The target is a bacterial methylated-DNA--protein-cysteine methyltransferase, which repairs alkylated DNA by transferring the alkyl group to one of its own cysteines. The site combines its C-terminal helix and tail with a strand and loop near the N-terminus and the end of another helix.

Target sequence: MQLAFTEMDTPVGVLKLVAHDHALVAVMWDNEDHKRVRLANLVRQDDHPILLKTQQQLQDYFSGQRQQFDVPLDFEGTEFQKKVWQALLSIPFGETRSYKQIAEQVGSVNAMRAVGAANGKNPISIIAPCHRVVGASGKLVGFAGGLDNKAILLKLESSTSKF

Starting minibinder, 86 residues: MRPPTRRERRAIRRLRRYARRGRFVEFRRLLKRANLPLRDIYRLLRLAVRRMTERDIERLYKAVKGLMGDPKAKGYFLLLWAFSPN

This is the structural model for those sequences.
């Protein structure tokens, strides 16, 4: 399967956006671990409709003008991973959930470690909001984009109504 | 993040001064005059806020609150806030 990609400058670094004909399949970090989200056969296509839509919505998000995304997503992974990534989409802008809360939501309170692993392998960062999942007491634990970027995203989201 | 260049350090000092004095027009003009790529603008903002207080950022916001219908002005101040080291 040939995938289209583009890149965009953001406050949290350069993001690589990846789509097939009908949906977004990845939002990847500049310093990405190549094994975290494995994709092949990428071709630059800056005018791809899904990528242009995603780009605009991320620009709106970072400017405080958008709090929810409306881009078709296609998650590739195990059944359990997809349950976790789908649960991320239920976390409202400006809110957080613990790993335990996500484990409960996907029907397996004993799966906290597996939820953490699935969260770390989220292929569609920011739009599927893995940054909104935090440790007990609100501690920031693990994030593919780095803890500095996780803190920036959370602070942006908690502060949008203030400015 | 790599150490700032001499030119970047000068820009950072001016950005901080404008923020502390609530001089939004000069702050915005400095960012626009350089005609920098967005990545360089974001880098300068991140470097500049390292020694700004919330009060510095609030003072700059109060100077521009009449421009809150301007999404770009709002966006810059949300980013300064998000980058601040609270």
């Amino acid at each position: 399967m040939q995938l289209a990609f583009t890149e965009m400058d953001t406050p949290v670094g350069v993001l690589k956006l990846v789509a097939h004909d009908h949906a977004l399949v990845a939002v990847m970090w500049d310093n990405e671990d190549h094994k975290r989200v494995r994709l092949a056969n990428l071709v630059r296509q800056d005018d791809h409709p899904i990528l242009l839509k995603t780009q605009q919505q991320l620009q709106d998000y970072f400017s405080g003008q958008r709090q929810q995304f409306d881009v078709p997503l296609d998650f590739e992974g195990t059944e359990f991973q997809k349950k976790v990534w789908q649960a991320l989409l239920s976390i409202p802008f400006g809110e957080t959930r613990s790993y335990k809360q996500i484990a409960e939501q996907v029907g397996s309170v004993n799966a906290m470690r597996a939820v953490g692993a699935a969260n770390g392998k989220n292929p569609i960062s920011i739009i599927a909001p893995c940054h909104r999942v935090v440790g007990a007491s609100g501690k920031l634990v693990g994030f593919a984009g780095g803890l500095d970027n996780k803190a920036i995203l959370l602070k942006l989201e908690s502060s949008t109504s203030k400015f | 993040m790599r150490p700032p260049t001499r030119r970047e350090r000068r820009a950072i000092r001016r950005l901080r001064r404008y923020a502390r004095r609530g001089r939004f027009v000069e702050f915005r003009r400095l960012l626009k005059r350089a005609n920098l790529p967005l990545r360089d603008i974001y880098r300068l903002l991140r470097l500049a806020v390292r020694r700004m207080t919330e009060r510095d950022i609030e003072r700059l916001y109060k100077a521009v609150k009449g421009l809150m219908g301007d999404p770009k002005a709002k966006g810059y101040f949300l980013l300064l806030w998000a980058f601040s080291p609270n």

All structures and changes in binding described here come from computation, not experiment. Each round modifies the template, meaning the best design so far. Residues belong to the binder unless I assign them to the target.

Round 1, K74E with S84T, is predicted to impair binding severely. In the template, Lys74 on helix 5 rests against target Phe163, while Ser84 in the following loop hydrogen-bonds to target Lys155. The variant cannot be placed reliably, so either the charge reversal or the added methyl group could be responsible.

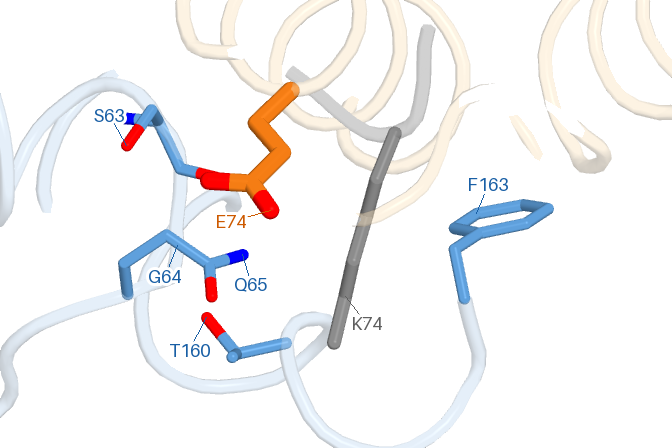
K74E overlaid on the template's pose, with the old side chain in gray, the new one in orange, and target residues, including Gly64, Gln65 and Phe163, in blue. Here and below, any dashes link polar atoms that lie close in one sampled model; a bond that most other predictions lack is treated as absent in the text.

In round 2, W81D plus S84D underperforms badly in silico. Trp81 on helix 5 lies across target Lys155, Ser159, Lys162 and Phe163. Aspartates might seem suited to those lysines, but no dependable complex forms, and negative charge is probably a poor exchange for a broad ring and Ser84's hydroxyl.

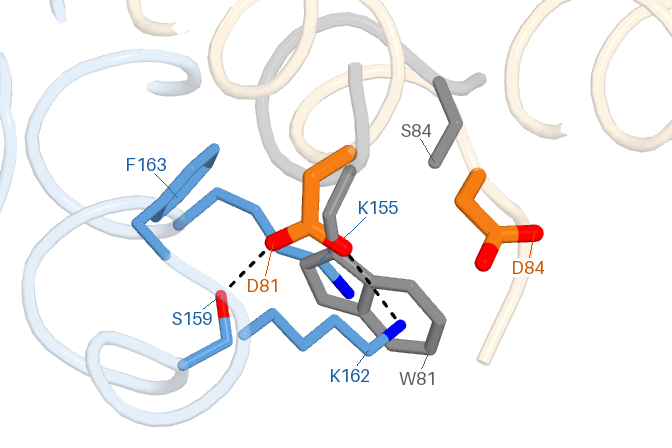
W81D and S84D beside target Lys155, Ser159, Lys162 and Phe163.

Round 3 combines R16E, Y42F and W81Y, and is far less likely to bind, by the model. Arg16 on helix 1 has no lasting contact, whereas Tyr42 on helix 3 covers target Asp9, Thr10 and Pro11. Both aromatic substitutions are conservative, and without a trustworthy structure the cause is unclear.

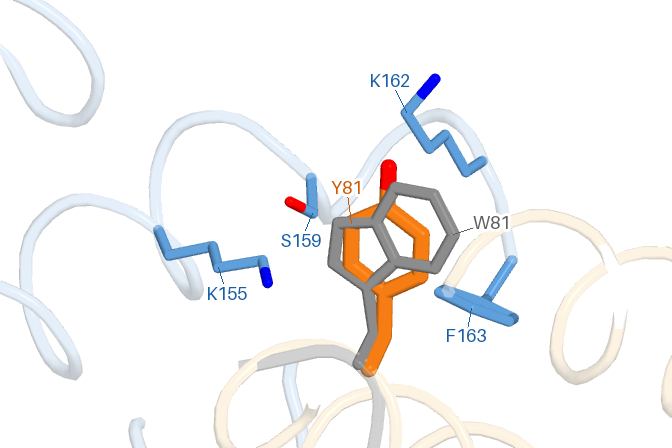
W81Y with target Lys155, Ser159, Lys162 and Phe163.

K74R, L78I and F83N, in round 4, are predicted to be very damaging. On helix 5, Leu78 meets target Leu156, Thr160 and Phe163, and Phe83 meets target Pro11 and Ile152. The variant's placement is uncertain, but a small amide plausibly covers that greasy surface less well than a phenyl ring.

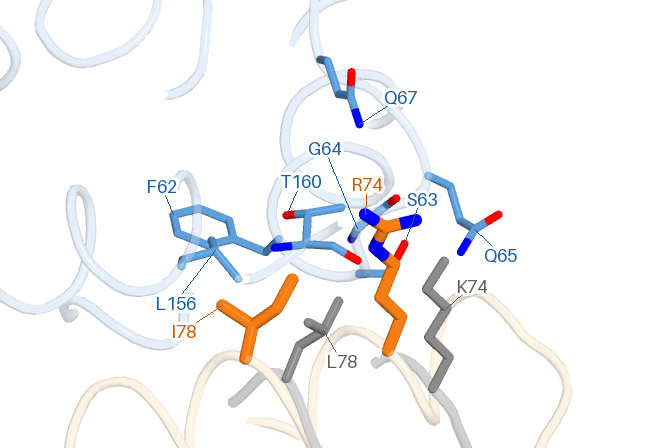
L78I and K74R overlaid on the template's pose, near target Gly64, Gln65, Leu156 and Thr160.

Round 5 brings Y42I, Y61A, A82V and N86D, and greatly underperforms in silico. It removes the ring over target Pro11 and the helix 4 ring, Tyr61, against target Phe163. It also enlarges Ala82 beside target Leu156 and puts an acid near target Lys155. No clear binding mode remains, perhaps through lost packing and crowding together.

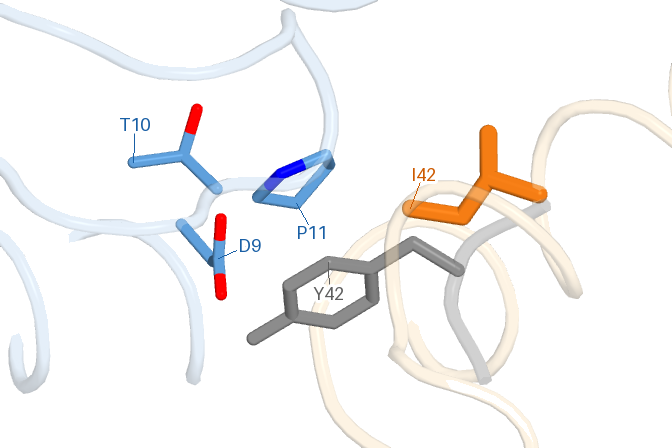
Y42I next to target Asp9, Thr10 and Pro11.

With R46Y, Y61L and W81Q, round 6 is predicted to impair binding sharply. Arg46 on helix 3 had hydrogen-bonded to target Asn149, and both Tyr61 and Trp81 had touched target Phe163. Taking those rings away from the target's tail may be why the variant finds no convincing position.

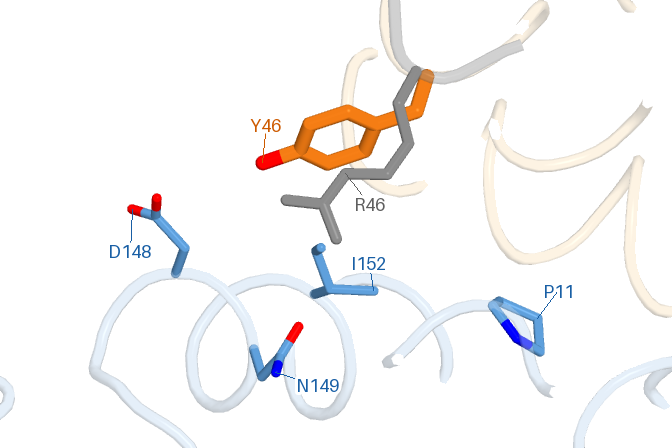
R46Y overlaid on the template's pose, near target Pro11, Asp148, Asn149 and Ile152.

Round 7 tries Y42V, L79H, A82R and F83S, leaving the design much less likely to bind, by the model. The original side chains cover target Pro11, Ile152 and Leu156. The new geometry is unresolved, but making this face of helix 5 polar probably mismatches that hydrophobic patch.

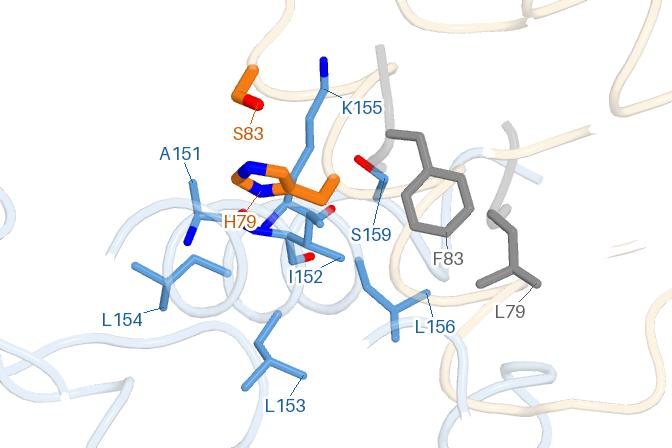
F83S and L79H overlaid on the template's pose, along target Ile152, Lys155 and Leu156.

In round 8, Y42R, Y61T, L78E and N86I are predicted to be highly damaging. All replace interface residues, and the variant docks unreliably. Burying glutamate where Leu78 meets target Leu156 and Phe163 looks costly, although its effect cannot be separated from the others.

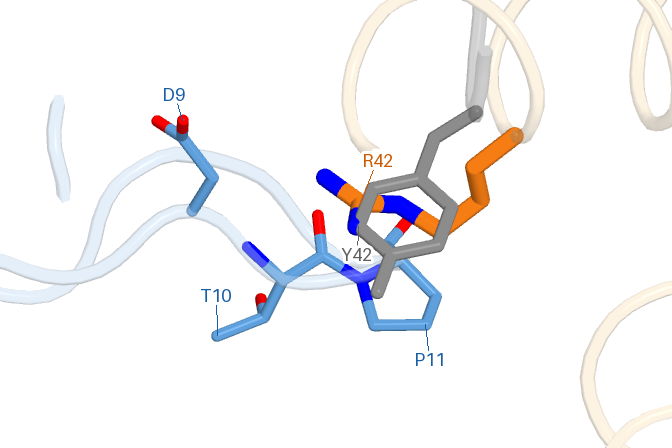
Y42R overlaid on the template's pose, beside target Asp9, Thr10 and Pro11.

Round 9, R39Y with N86K, underperforms by a wide margin in silico. Tyrosine cannot reproduce the salt bridge from Arg39 on helix 3 to target Asp9, and Lys86 could be repelled by target Lys155. With no credible complex to inspect, both explanations are inferences.

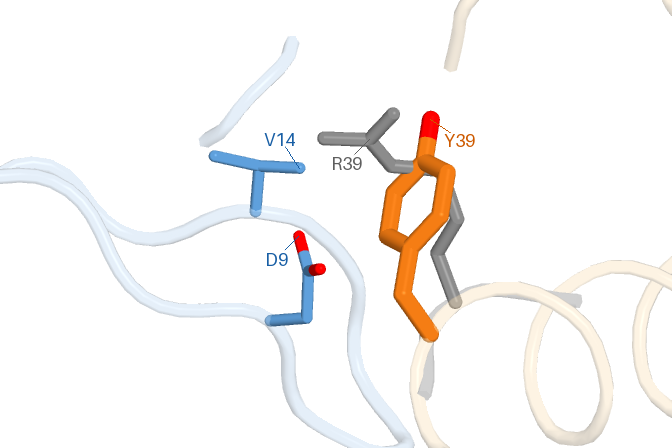
R39Y with target Asp9 and Val14.

R46D and L79R, in round 10, are predicted to impair binding heavily. Aspartate is much shorter than the arginine that reached target Asn149, and Arg79 brings a charge where leucine lay against target Pro11. Either might explain the lack of a settled arrangement.

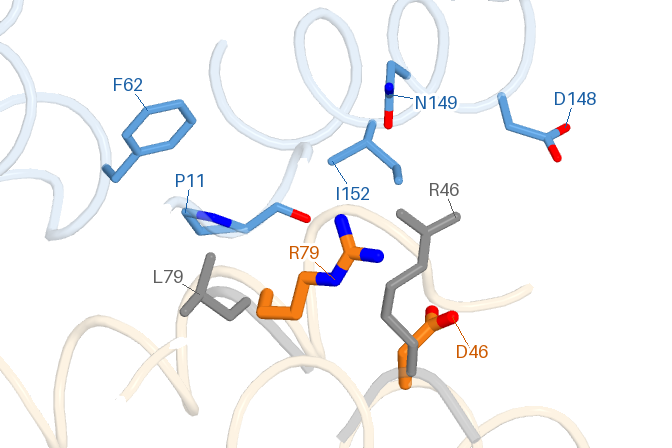
L79R and R46D overlaid on the template's pose, near target Pro11, Phe62, Asn149 and Ile152.

Round 11 pairs Y42W with W81Q and is far less likely to bind, by the model. The indole may be too bulky for the target's Pro11 loop, while glutamine offers target Phe163 no ring. Placement is doubtful, and the starting design remains the template.

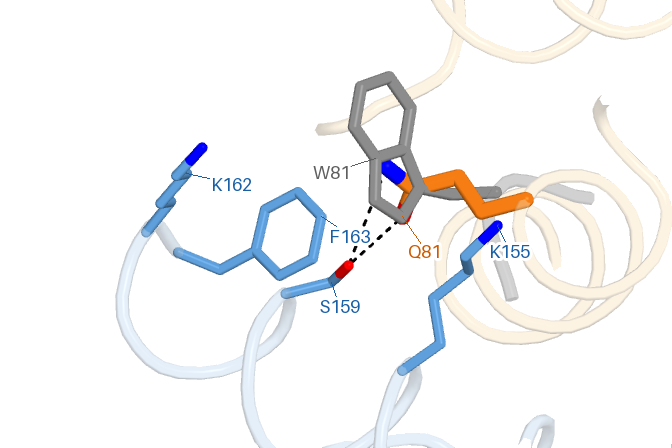
W81Q among target Lys155, Ser159, Lys162 and Phe163.

Round 12 pairs L38P with W81Y and outperforms the template in silico. Tyr81 keeps the contacts with target Lys155, Ser159 and Phe163, including the backbone hydrogen bond to that lysine, and now hydrogen-bonds to target Lys162 instead of Ser159. A ring with a polar tip seems to suit this mixed surface. Pro38, like the leucine, only grazes target Asp9, though it could influence how helix 3 begins. Neither substitution is isolated, and both carry forward.

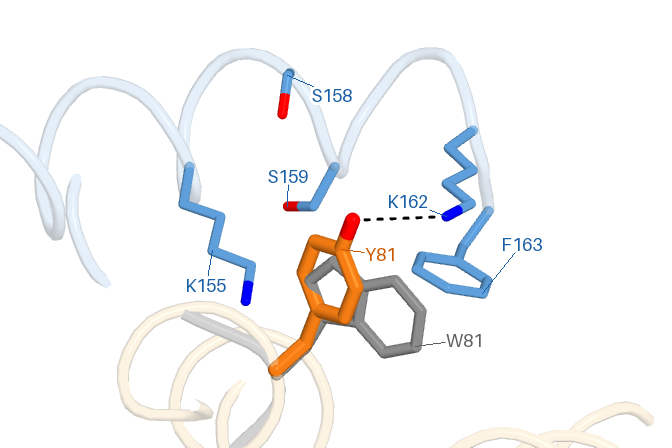
W81Y beside target Lys155, Ser158, Ser159, Lys162 and Phe163.

In round 13, P38K, Y42F and Y81F are predicted to be severely damaging. The proline and both hydroxyls go, so the ring at 81 cannot hydrogen-bond to target Lys162, and no reliable complex emerges. Y42F also appeared in round 3, which suggests, without proving, that Tyr42's hydroxyl matters.

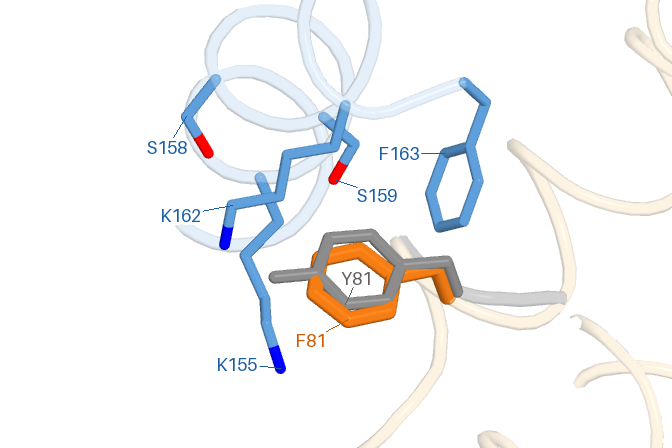
Y81F facing target Lys155, Ser159, Lys162 and Phe163.

Round 14, Y18L with L67R, is predicted to improve binding. Position 18 on helix 1 and position 67 in a loop make no persistent target contact before or after. Contacts therefore don't explain the gain, which may come through the binder's own fold. Both substitutions join the template.

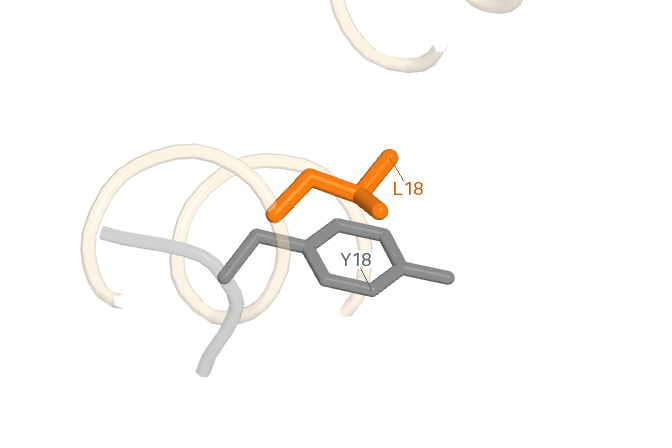
Y18L, with no target residue close enough to draw.

R28H, K62A and K65R, in round 15, are predicted to be tolerated, leaving binding about unchanged. They lie off the interface, in helix 2, helix 4 and a loop. Elsewhere, Arg39's backbone hydrogen bond to target Asp9 and Ala82's contact with target Lys155 disappear at no evident cost. The template stays as it is.

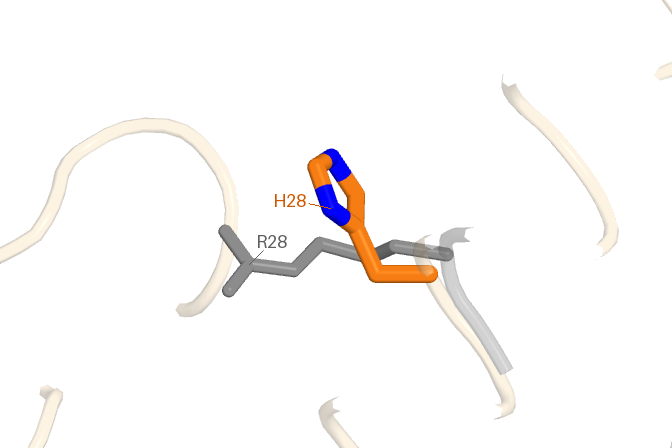
R28H, with no target residue within drawing range.

Round 16 introduces R16E, A34S, L47F and V49G, and is more likely to bind, by the model. None of these positions, in helix 1, a loop and helix 3, engages the target steadily, yet the interface shifts. Glu54 gains a salt bridge to target Lys155, Ile57 reaches target Phe163, and Leu78 meets target Leu156. Arg39 loses its salt bridge and backbone hydrogen bond to target Asp9, and Ala82 leaves target Lys155. My reading is that the helices settle differently against the site. All four substitutions are kept.

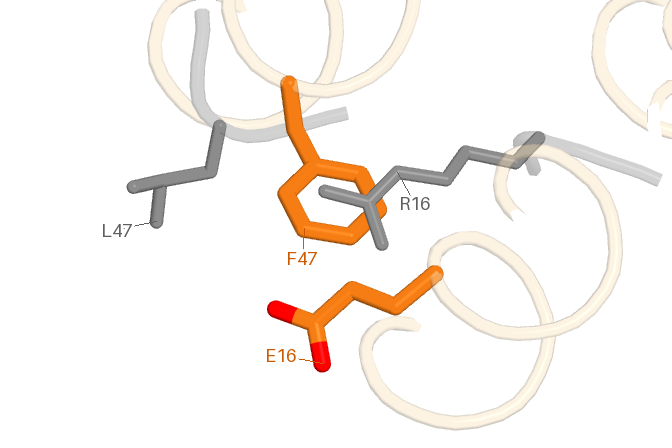
R16E and L47F, with the previous binder overlaid on the new pose and no target residue near enough to show.

Round 17, with R28H, R33G and K62A, outperforms the template in silico. These positions on helices 2 and 4 have no stable target contact, so the effect appears indirect. Arg46 now hydrogen-bonds to the backbone of target Pro11, and Lys74 settles against target Gly64 and bonds to its backbone. Glu54's salt bridge goes, as do Leu78's contacts with target Leu156 and Phe163. Comparison with round 15 makes R33G tempting to credit, but that round included K65R and used a different template. All three carry forward.

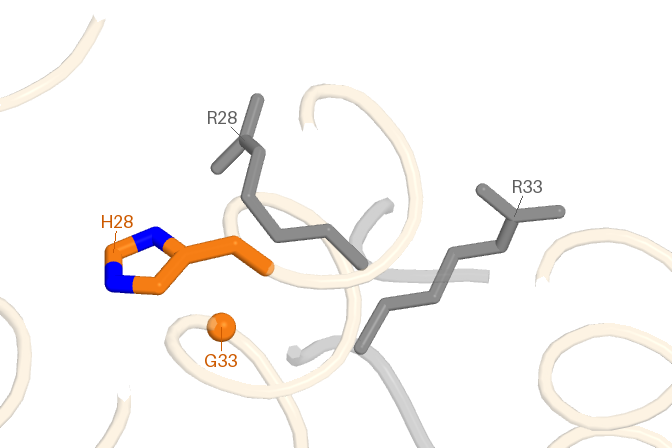
R28H and R33G, with no target residue close enough to appear.

In round 18, R46M and P71A are predicted to impair binding greatly. Met46 only brushes target Pro11 and cannot donate arginine's hydrogen bond, while Ala71 on helix 5 keeps the proline's contact with target Gln65. Lys74 trades packing against target Gly64 for Phe163, Leu78 gains target Thr160, and Ser84 and Asn86 lose hydrogen bonds to target Lys155. Losing the arginine is a plausible cause, though removing the proline could also shift helix 5. Neither is kept.

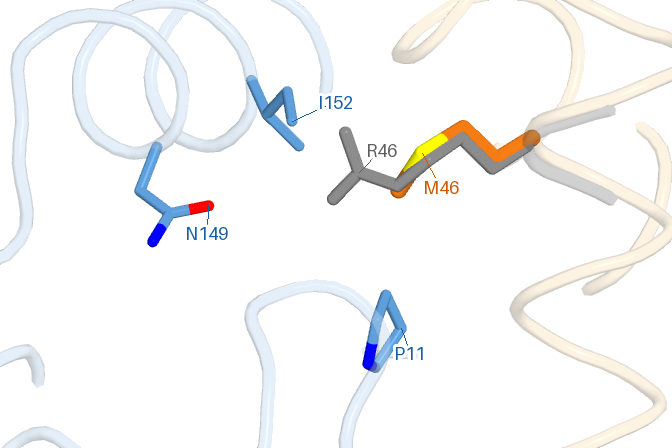
R46M near target Pro11, Asn149 and Ile152.

The best design is the round 17 template, which far outperforms the start in silico and has a confidently modelled interface. It carries R16E, Y18L, R28H, R33G, A34S, L38P, L47F, V49G, K62A, L67R and W81Y.

Final sequence: MRPPTRRERRAIRRLERLARRGRFVEFHRLLKGSNLPPRDIYRLLRFAGRRMTERDIERLYAAVKGRMGDPKAKGYFLLLYAFSPN

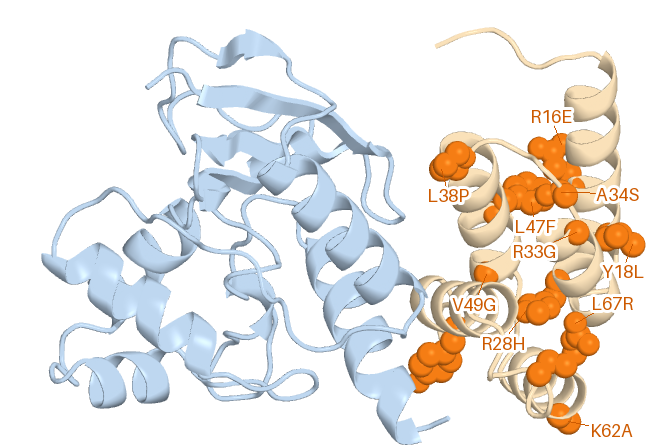
The whole final complex, with the target in pale blue, the binder in pale orange, and side chains that differ from the start as orange spheres.

For this target, the predictions favor a hydrophobic face on helix 5. Leu79, a small Ala82 and Phe83 cover target Pro11, Ile152 and Leu156, with Leu78 alongside at target Ser159. Ile57, Tyr61, Phe77 and Tyr81 surround target Phe163, and position 81 appears to want an aromatic ring that can also hydrogen-bond.

Around that core, they favor tyrosine at 42, with Arg39 nearby, over target Asp9 to Pro11. Long hydrogen-bond donors, Arg46 and Lys74, reach the target's backbone, while Ser84 and Asn86 hold target Lys155. Avoid adding charged or polar groups to the hydrophobic face, stripping its rings, or removing those donors, bearing in mind that these substitutions were only tested in combination. Most predicted gains come from leaving the contact residues in place and varying the scaffold behind them.